# A nanobody against a TusE/DsrC/DsvC sulfur relay protein

An arginine on one of the target's helices offers a binder two kinds of contact: a charged tip to pair with and a long stem to pack against. It belongs to a site of helical leucines, valines and charged residues, bordered by an acidic loop. The target is a TusE/DsrC/DsvC family sulfur relay protein from Pseudomonadota, and the binder is a nanobody. All structures here are computer models, and every effect on binding is predicted from them rather than measured.

Target sequence: MARRDRIPPDSGGARTMRQDDIREVLHEAEDPEDRGLLARLNEVEECDSDEMCRRAAEDGLELTDEHLEVLCFLRKHYVRHGPARSATELTRLLSRQFAERGGRRYLYNLFPRGPILQASWIAGVPLPEGTVDLSFGSVH

Starting nanobody: QVQLVETGGGLVQPGGSLRLSCTASGFTFSYYFMTWYRQAPGKQRELVAVITTDDGITNYTDSVRGRFTISRDNTKNMVYLQMNSLKPEDTAVYYCNVLFNSSWGQGTQVTVSS

A model of the two together, with the target as the first chain:
Amino acid sequence: MARRDRIPPDSGGARTMRQDDIREVLHEAEDPEDRGLLARLNEVEECDSDEMCRRAAEDGLELTDEHLEVLCFLRKHYVRHGPARSATELTRLLSRQFAERGGRRYLYNLFPRGPILQASWIAGVPLPEGTVDLSFGSVH
Amino acid sequence: QVQLVETGGGLVQPGGSLRLSCTASGFTFSYYFMTWYRQAPGKQRELVAVITTDDGITNYTDSVRGRFTISRDNTKNMVYLQMNSLKPEDTAVYYCNVLFNSSWGQGTQVTVSS
């Protein structure tokens, strides 16, 4: 079965984030992006809502619907697009997504230890590439 | 609160077809990926299919690939599973779910009898 995409992703370079074309039904799963999507879905499904609650409790958080909305946005974004390229990119994405609720201030009210680091851990998604080690002492 | 109601199951002969439906409420349906899972007697629940929101990308576990098709209608808050070429191994209770929700509906029974 021939794989087709209106914007060819097989060039090997950095992947575009914007895709306007409808993709064909991917029964054959030969598109590498689609195989990555299923693998990432299985990864986040290992961290279900009960596990997210347990992780939040370790930080003294009780998850509300507002927390879940942010966490689920992060999980969806990761499953579709893979890990964010930087903490800056992810911060901008979250701030834009939740601008009407107060943006960065709203996010820090929900996740006092930092909406990128704390929310990613609770959501079961990897930290963005190029983020600091466990000590938060190195930023590239 | 999330509510998910599965319908469309039944008894079918091997090689037959069924179309399952799932009605979703209690969340903004169009924002989230939707999934189908199944659980056969004495087995753990397993992922069957997933569909994304914005470009309609789908994926399937290997055992159903090529036979099952997941689809959605965001105007009706519905997700579907078209099941073709059914085998006795497909006998299970089928559940739909959304990525963040750990609670399950009653499901719908599919029985493929040889």
């Amino acid at each position: 079965m021939a794989r087709r995409d209106r914007i060819p992703p097989d060039s090997g370079g950095a992947r575009t984030m914007r895709q306007d074309d409808i993709r064909e039904v991917l029964h054959e799963a030969e598109d590498p992006e689609d195989r990555g999507l299923l693998a990432r879905l299985n990864e986040v499904e290992e961290c279900d809502s009960d596990e997210m609650c347990r992780r939040a409790a370790e930080d003294g958080l009780e998850l509300t619907d507002e927390h879940l909305e942010v966490l689920c946005f992060l999980r969806k974004h990761y499953v579709r697009h893979g890990p964010a390229r930087s903490a800056t990119e992810l911060t901008r994405l979250l701030s834009r997504q939740f601008a009407e609720r107060g943006g960065r201030r709203y996010l820090y009210n929900l996740f006092p230890r930092g909406p990128i680091l704390q929310a990613s851990w609770i959501a079961g998604v990897p930290l963005p590439e190029g983020t600091v080690d466990l000590s938060f002492g190195s930023v590239h | 609160q999330v509510q998910l109601v599965e319908t469309g199951g039944g008894l079918v002969q091997p090689g037959g077809s069924l179309r399952l439906s799932c009605t979703a409420s209690g969340f903004t349906f169009s924002y989230y990926f939707m999934t189908w899972y199944r659980q056969a007697p004495g087995k753990q629940r397993e992922l069957v299919a997933v569909i994304t929101t914005d470009d309609g990308i789908t994926n399937y576990t290997d055992s159903v690939r090529g036979r099952f098709t997941i689809s959605r209608d965001n105007t009706k808050n519905m997700v579907y599973l078209q099941m073709n070429s059914l085998k006795p191994e497909d006998t299970a209770v089928y559940y739909c779910n959304v990525l963040f929700n750990s609670s399950w509906g009653q499901g719908t029974q599919v029985t493929v009898s040889s």

Numbering is sequential along each chain and follows no antibody convention. The arginine is target R80, which initially forms a salt bridge with binder D55. Binder F33 lies against target K76, V79 and R80, while binder L47 covers target L38 and L41. Every mutation is in the binder, and each variant is compared with the reference, the best design up to that point.

## CDR3 and the target helices

L99A greatly improves predicted binding. The CDR3 leucine packed against target L41, V44, E45 and R75, with a backbone hydrogen bond to R75, whereas alanine only grazes L41 and E45. The nanobody shifts and loses the hydrogen bond from its Y37 to target E45. However, binder F100 gains target L41, binder Y32 reaches target I7, and binder N59 meets target L37. Removing bulk may let the neighboring phenylalanine settle against the helices. This variant becomes the reference.

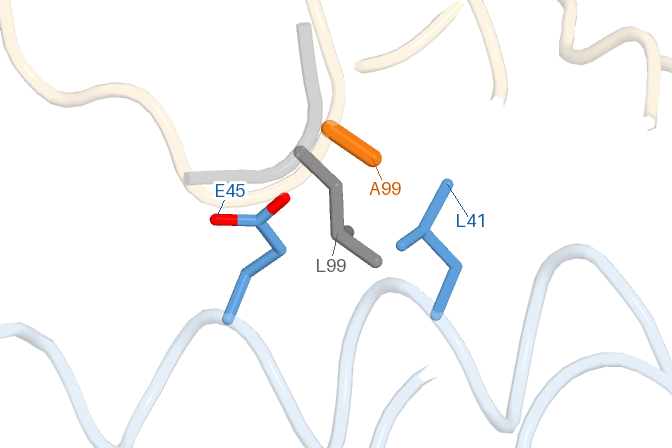
L99A beside target L41 and E45, with the old binder laid onto the new pose; the old side chain is gray, the new one orange and the target's residues blue. Each close-up shows one of several predicted models, with close polar atoms joined by dashes; the text follows the consensus of the predictions, so the two can differ.

## CDR1 and its neighbors

With Y31D/T52W, predicted binding is essentially unchanged. In CDR1, the backbone of Y31 hydrogen-bonded to target K76, but aspartate makes no lasting contact. In CDR2, T52 touched target L37 and R80, and the larger tryptophan covers L41, K76, V79 and R80 in a different pose. A gain may offset a loss, but the pair cannot be separated, and neither mutation is kept.

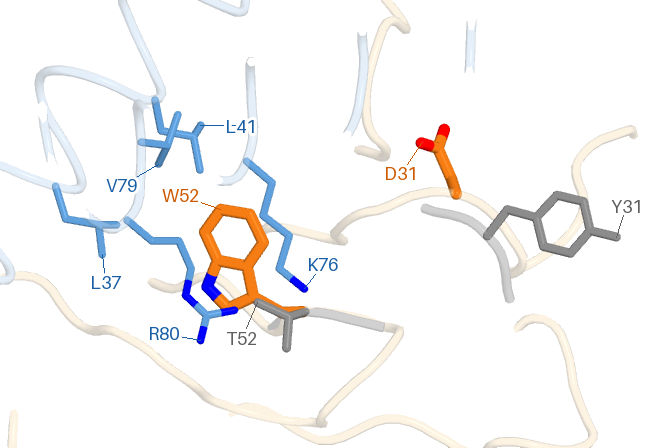
Y31D/T52W with target L37, L41, K76, V79 and R80, the old binder laid onto the new pose.

Y32Q is strongly disfavored by the calculation. The tyrosine rested on target I7, and with glutamine the model finds no reliable placement for the nanobody. A neutral, flexible amide may offer too little in exchange for the ring's packing.

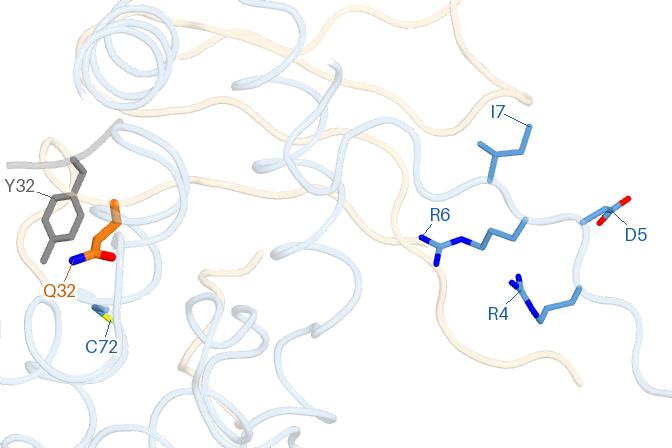
Y32Q near target R4, D5, R6, I7 and C72.

The modelled interface deteriorates sharply with F27Y/Y31F. Position 27 has no persistent target contact as either residue, and F31 retains the backbone hydrogen bond to target K76. As the pose shifts, binder Y32 leaves target I7 and binder I57 meets target E33. These modest changes do not readily explain so large a penalty.

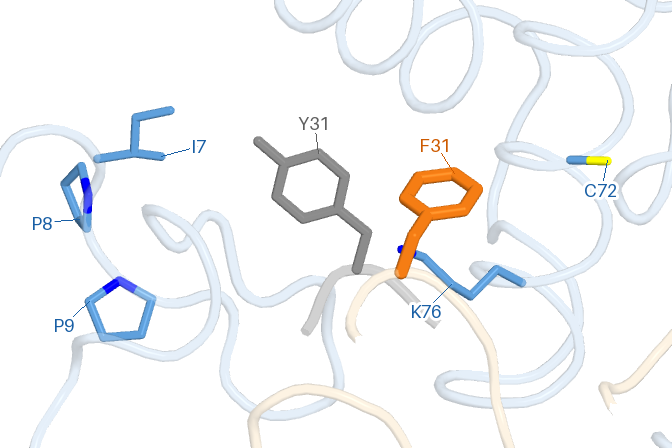
The Y31F mutation near target I7, P8, P9, C72 and K76.

Y32F/F100S makes the nanobody much less likely to bind, by the model, and leaves its pose uncertain. Y32F removes only a hydroxyl from the ring that touched target I7. F100S removes a ring that packed against target L41, V44, C72, R75 and K76, from a residue whose backbone also hydrogen-bonded to E45. The serine is the likelier cause, although this variant does not isolate it.

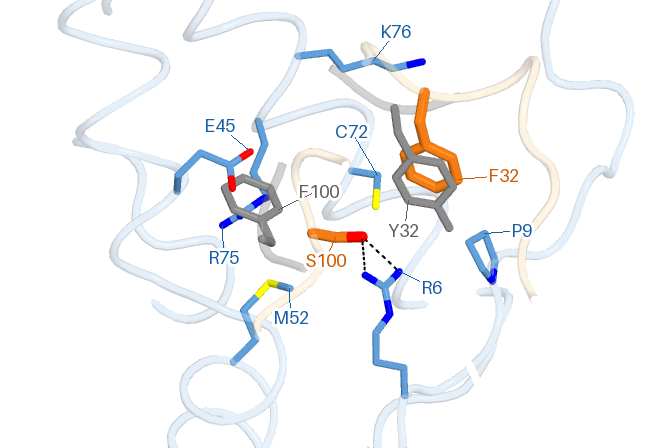
Y32F/F100S with target R6, P9, E45, M52, C72, R75 and K76.

Predicted affinity decreases steeply with Y32L. Leucine packs on target C72 instead of I7, and CDR1 settles differently: binder F29, Y31 and F33 gain target L68, C72 and L41, respectively. Meanwhile, binder Y31 loses its hydrogen bond to target K76, binder F33 leaves target R80, and binder V50 leaves target L37. The new hydrophobic contacts apparently fail to repay those losses.

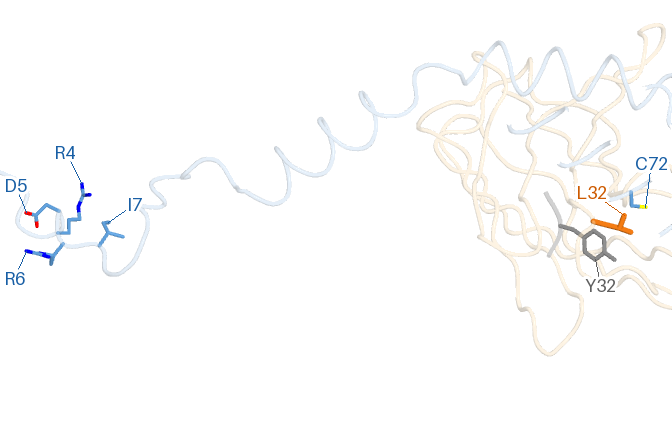
Y32L near target R4, D5, R6, I7 and C72.

## The CDR2 loop

D55G reduces predicted binding. The aspartate packed against target R80, formed a salt bridge with it, and made a backbone hydrogen bond to target H27. Glycine holds none of these contacts, and the nanobody adopts another pose. The charge pair probably helps to locate CDR2, although glycine may also loosen the loop.

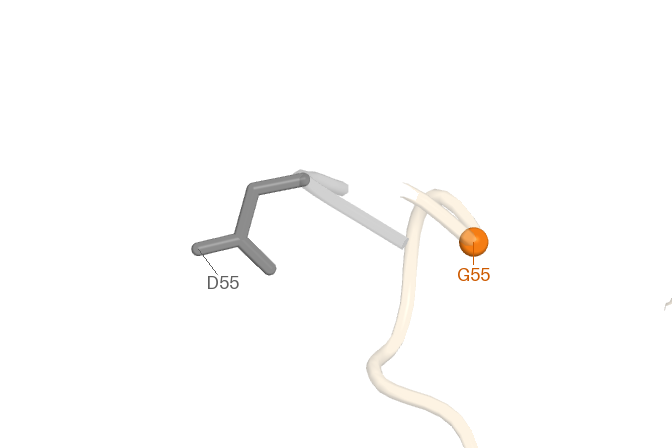
D55G with the old binder laid onto the new pose and no target residue close enough to be drawn.

For I57N, the modelled interface deteriorates severely. Isoleucine only brushed target D31, P32, D34, L37 and R80, yet the asparagine variant has no dependable pose. Such light contacts hardly account for the effect; the branched, nonpolar side chain may also support the shape of CDR2.

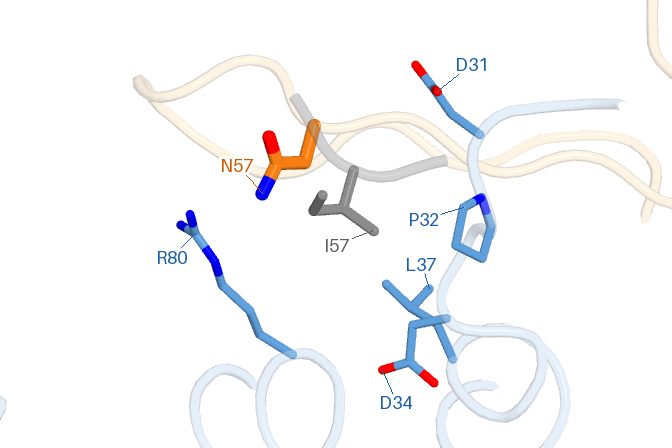
I57N among target D31, P32, D34, L37 and R80.

The calculation also strongly disfavors G56Y. Glycine lay at the very edge of contact with target H27, and with tyrosine the nanobody cannot be placed with confidence. The ring may crowd the target, or the turn may need a backbone conformation that glycine adopts most easily.

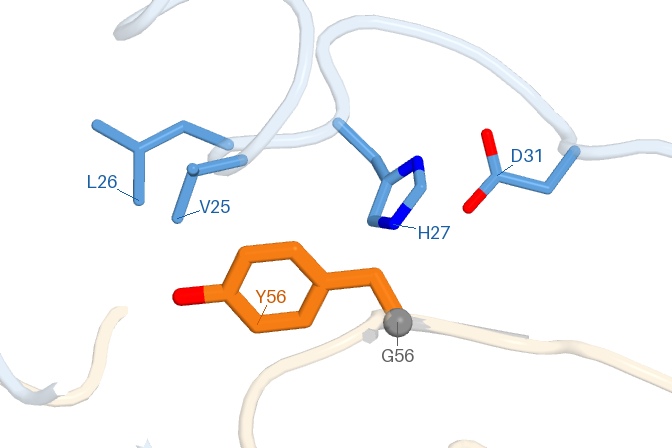
G56Y laid onto the reference pose, near target V25, L26, H27 and D31.

## Aromatic positions in CDR1 and CDR3

F33Y greatly reduces predicted binding, and no well-defined complex emerges. The phenylalanine sat against target V79 and the side chains of K76 and R80, whose stems are nonpolar. Tyrosine adds just a hydroxyl, which suggests that this spot lacks either room or a partner for a polar group.

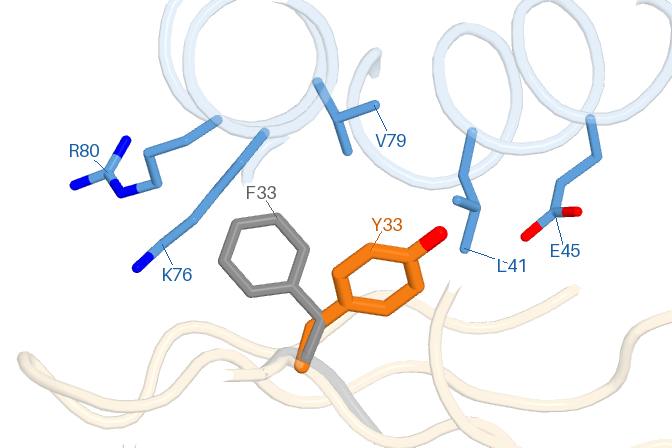
F33Y laid onto the reference pose, with target L41, E45, K76, V79 and R80.

With F100N, binding becomes far less likely, by the model. The phenylalanine spanned target L41, V44, C72, R75 and K76, and without it the pose is unresolved. A small amide is presumably a poor cover for this broad patch, consistent with the earlier serine variant.

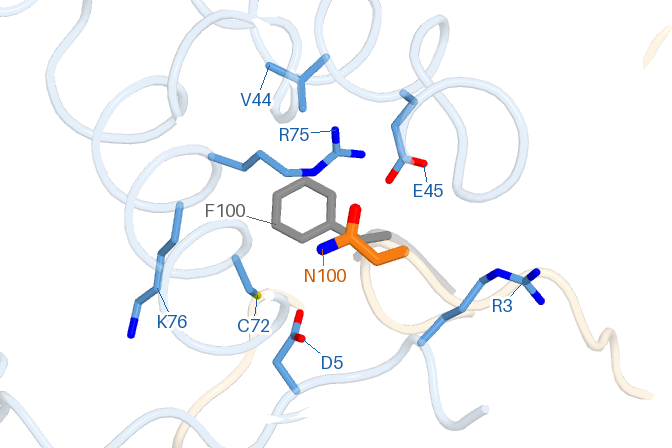
F100N laid onto the reference pose, with target V44, E45, C72, R75 and K76.

F27Y/Y31W lowers predicted affinity. Position 27 again stays clear of the target, and W31 lacks the backbone hydrogen bond that tyrosine made to target K76. In the shifted pose, binder D54 forms a salt bridge with K76, but binder Y32 loses target I7 and binder F100 loses target L41 and V44. The lost packing seems to outweigh the new charge pair.

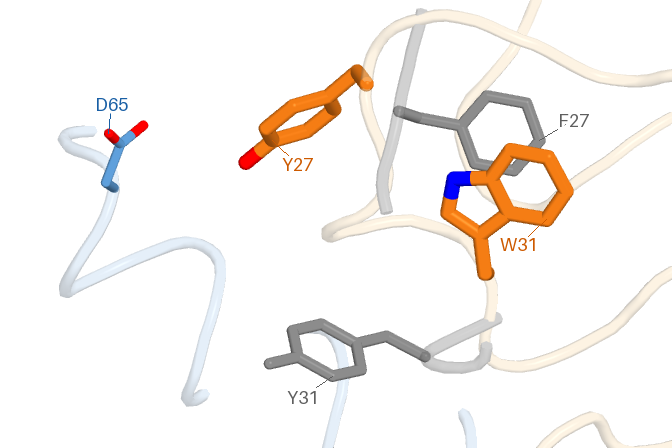
F27Y/Y31W with target D65, the old binder laid onto the new pose.

The modelled interface deteriorates greatly with F100W. Tryptophan preserves aromatic character, but the model cannot settle on a pose for it. The space between target L41, V44, C72, R75 and K76 appears to select for shape as well as hydrophobicity, and the larger indole may not fit.

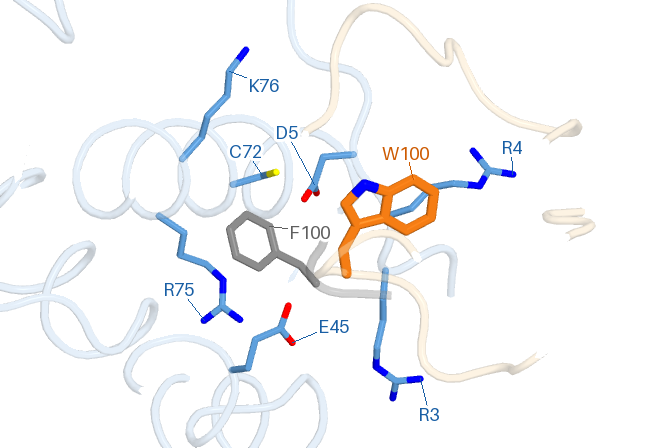
F100W laid onto the reference pose, with target E45, C72, R75 and K76.

Y31D/D55S is disfavored by the calculation. The pose changes, and neither new residue keeps a stable contact, so the hydrogen bond from position 31 to target K76 disappears along with the links from position 55 to target H27 and R80. The result agrees with D55G, though the two mutations cannot be weighed separately.

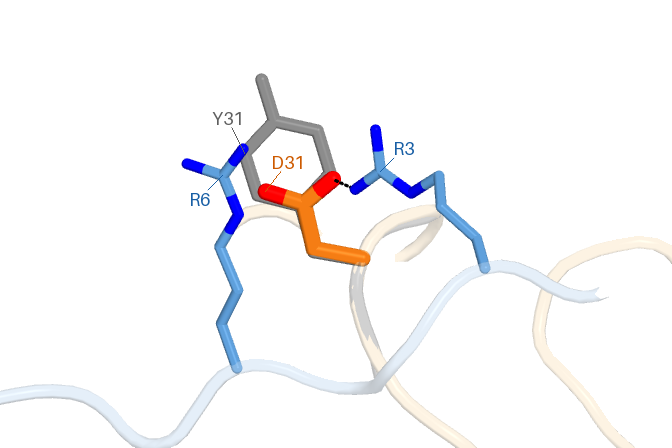
The Y31D mutation near target R3 and R6, the old binder laid onto the new pose.

On its own, Y31W causes a large decrease in predicted affinity. Tryptophan gives up the backbone hydrogen bond to target K76 and merely skims S11, while the shift takes binder F100 off target C72. A bulky side chain can evidently disturb a bond made by the backbone. The penalty was smaller alongside F27Y, for reasons the contacts leave unclear.

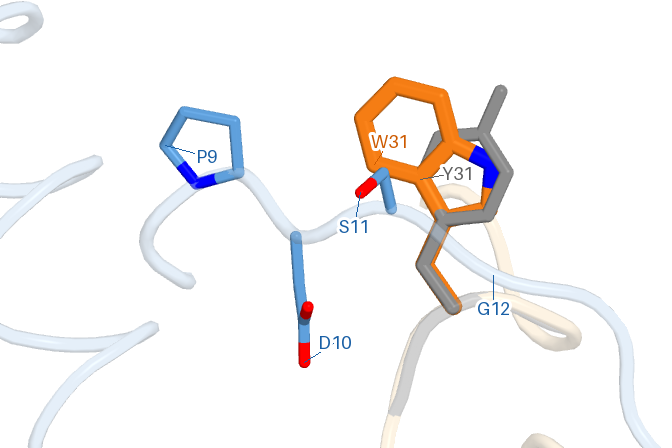
Y31W near target P9, D10, S11 and G12, the old binder laid onto the new pose.

## The flanks of the interface

Y32E improves predicted binding. With a shift in pose, the tyrosine's contact with target I7 gives way to a salt bridge between glutamate and target K76. Glutamine is nearly the same size and was strongly disfavored, so the negative charge is probably what matters. The design carrying L99A/Y32E becomes the reference.

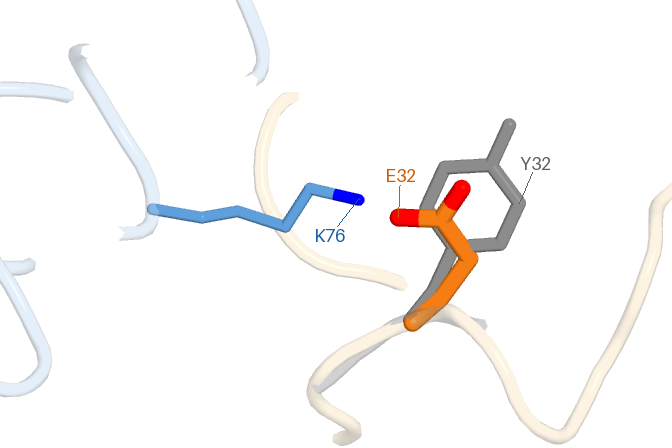
Y32E with target K76, the old binder laid onto the new pose.

Predicted affinity increases with Y31N/N59S. N31 preserves the backbone hydrogen bond to target K76. N59 hydrogen-bonded to the backbone of target D34 and packed on R35, L37 and L38; serine bonds to the backbone of D34, R35 and L38 while still touching both leucines.

The shorter side chain may let CDR2 approach the target loop more closely. Binder T58 gains a hydrogen bond to the backbone of target P32, binder Y60 meets target E33, and binder I57 replaces T52 against target L37. Neither mutation is tested alone, and both are carried into the new reference.

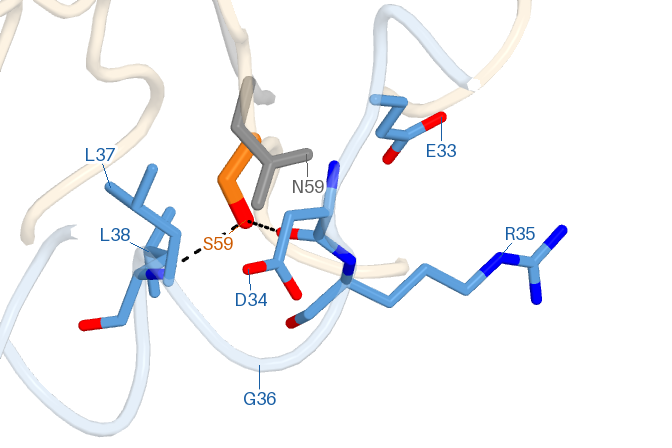
The N59S mutation beside target E33, D34, R35, G36, L37 and L38.

T52M leaves predicted binding about the same. Threonine packed on target R80, and the longer methionine reaches L37 as well. Binder F33 also gains target L37, but binder I57 loses L37 and R80, and binder Y60 leaves target E33. The mutation seems only to redistribute packing, and threonine stays.

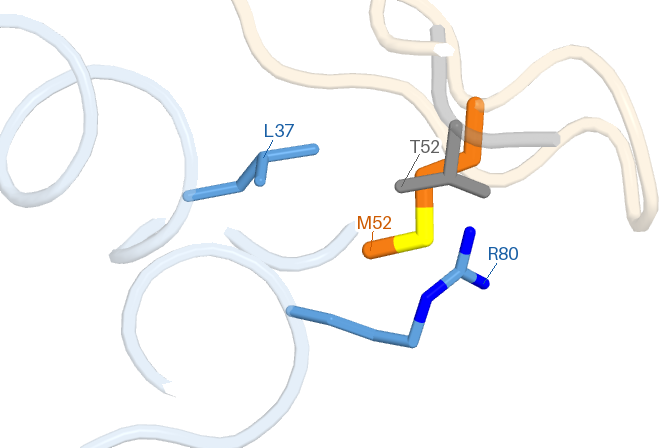
T52M with target L37 and R80.

## What the target asks of a binder

The best design overall carries Y31N/Y32E/N59S/L99A. Its modelled interface is confident, and its predicted binding is greatly improved over the start.

Final nanobody: QVQLVETGGGLVQPGGSLRLSCTASGFTFSNEFMTWYRQAPGKQRELVAVITTDDGITSYTDSVRGRFTISRDNTKNMVYLQMNSLKPEDTAVYYCNVAFNSSWGQGTQVTVSS

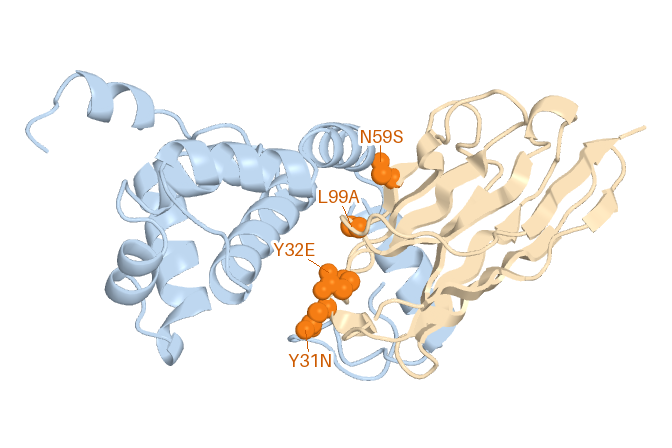
The final complex, with the target pale blue, the binder pale orange and the side chains that differ from the start as orange spheres.

On the helices, the predictions favor phenylalanine at binder position 33, against target K76, V79 and R80, and at position 100, against target L41, V44, E45, R75 and K76. They prefer a small alanine at position 99. Acidic side chains suit the basic residues, with binder E32 pairing with target K76 and binder D55 with target R80.

Along the target loop, the model favors keeping binder G56 and the nonpolar I57. A short hydrogen-bonding serine at 59 is favored together with asparagine at 31, which retains the backbone bond to target K76. The framework contributes too, though it was not varied: binder L47 covers target L38 and L41, binder Y37 hydrogen-bonds to target E45, and binder R65 pairs with target E33.

The predictions argue against added bulk at binder positions 31 and 56, a hydroxyl on F33, smaller polar or larger aromatic replacements for F100, glutamine or leucine at 32, and loss of the acid at 55. Position 52 tolerates a larger side chain, but with no predicted gain.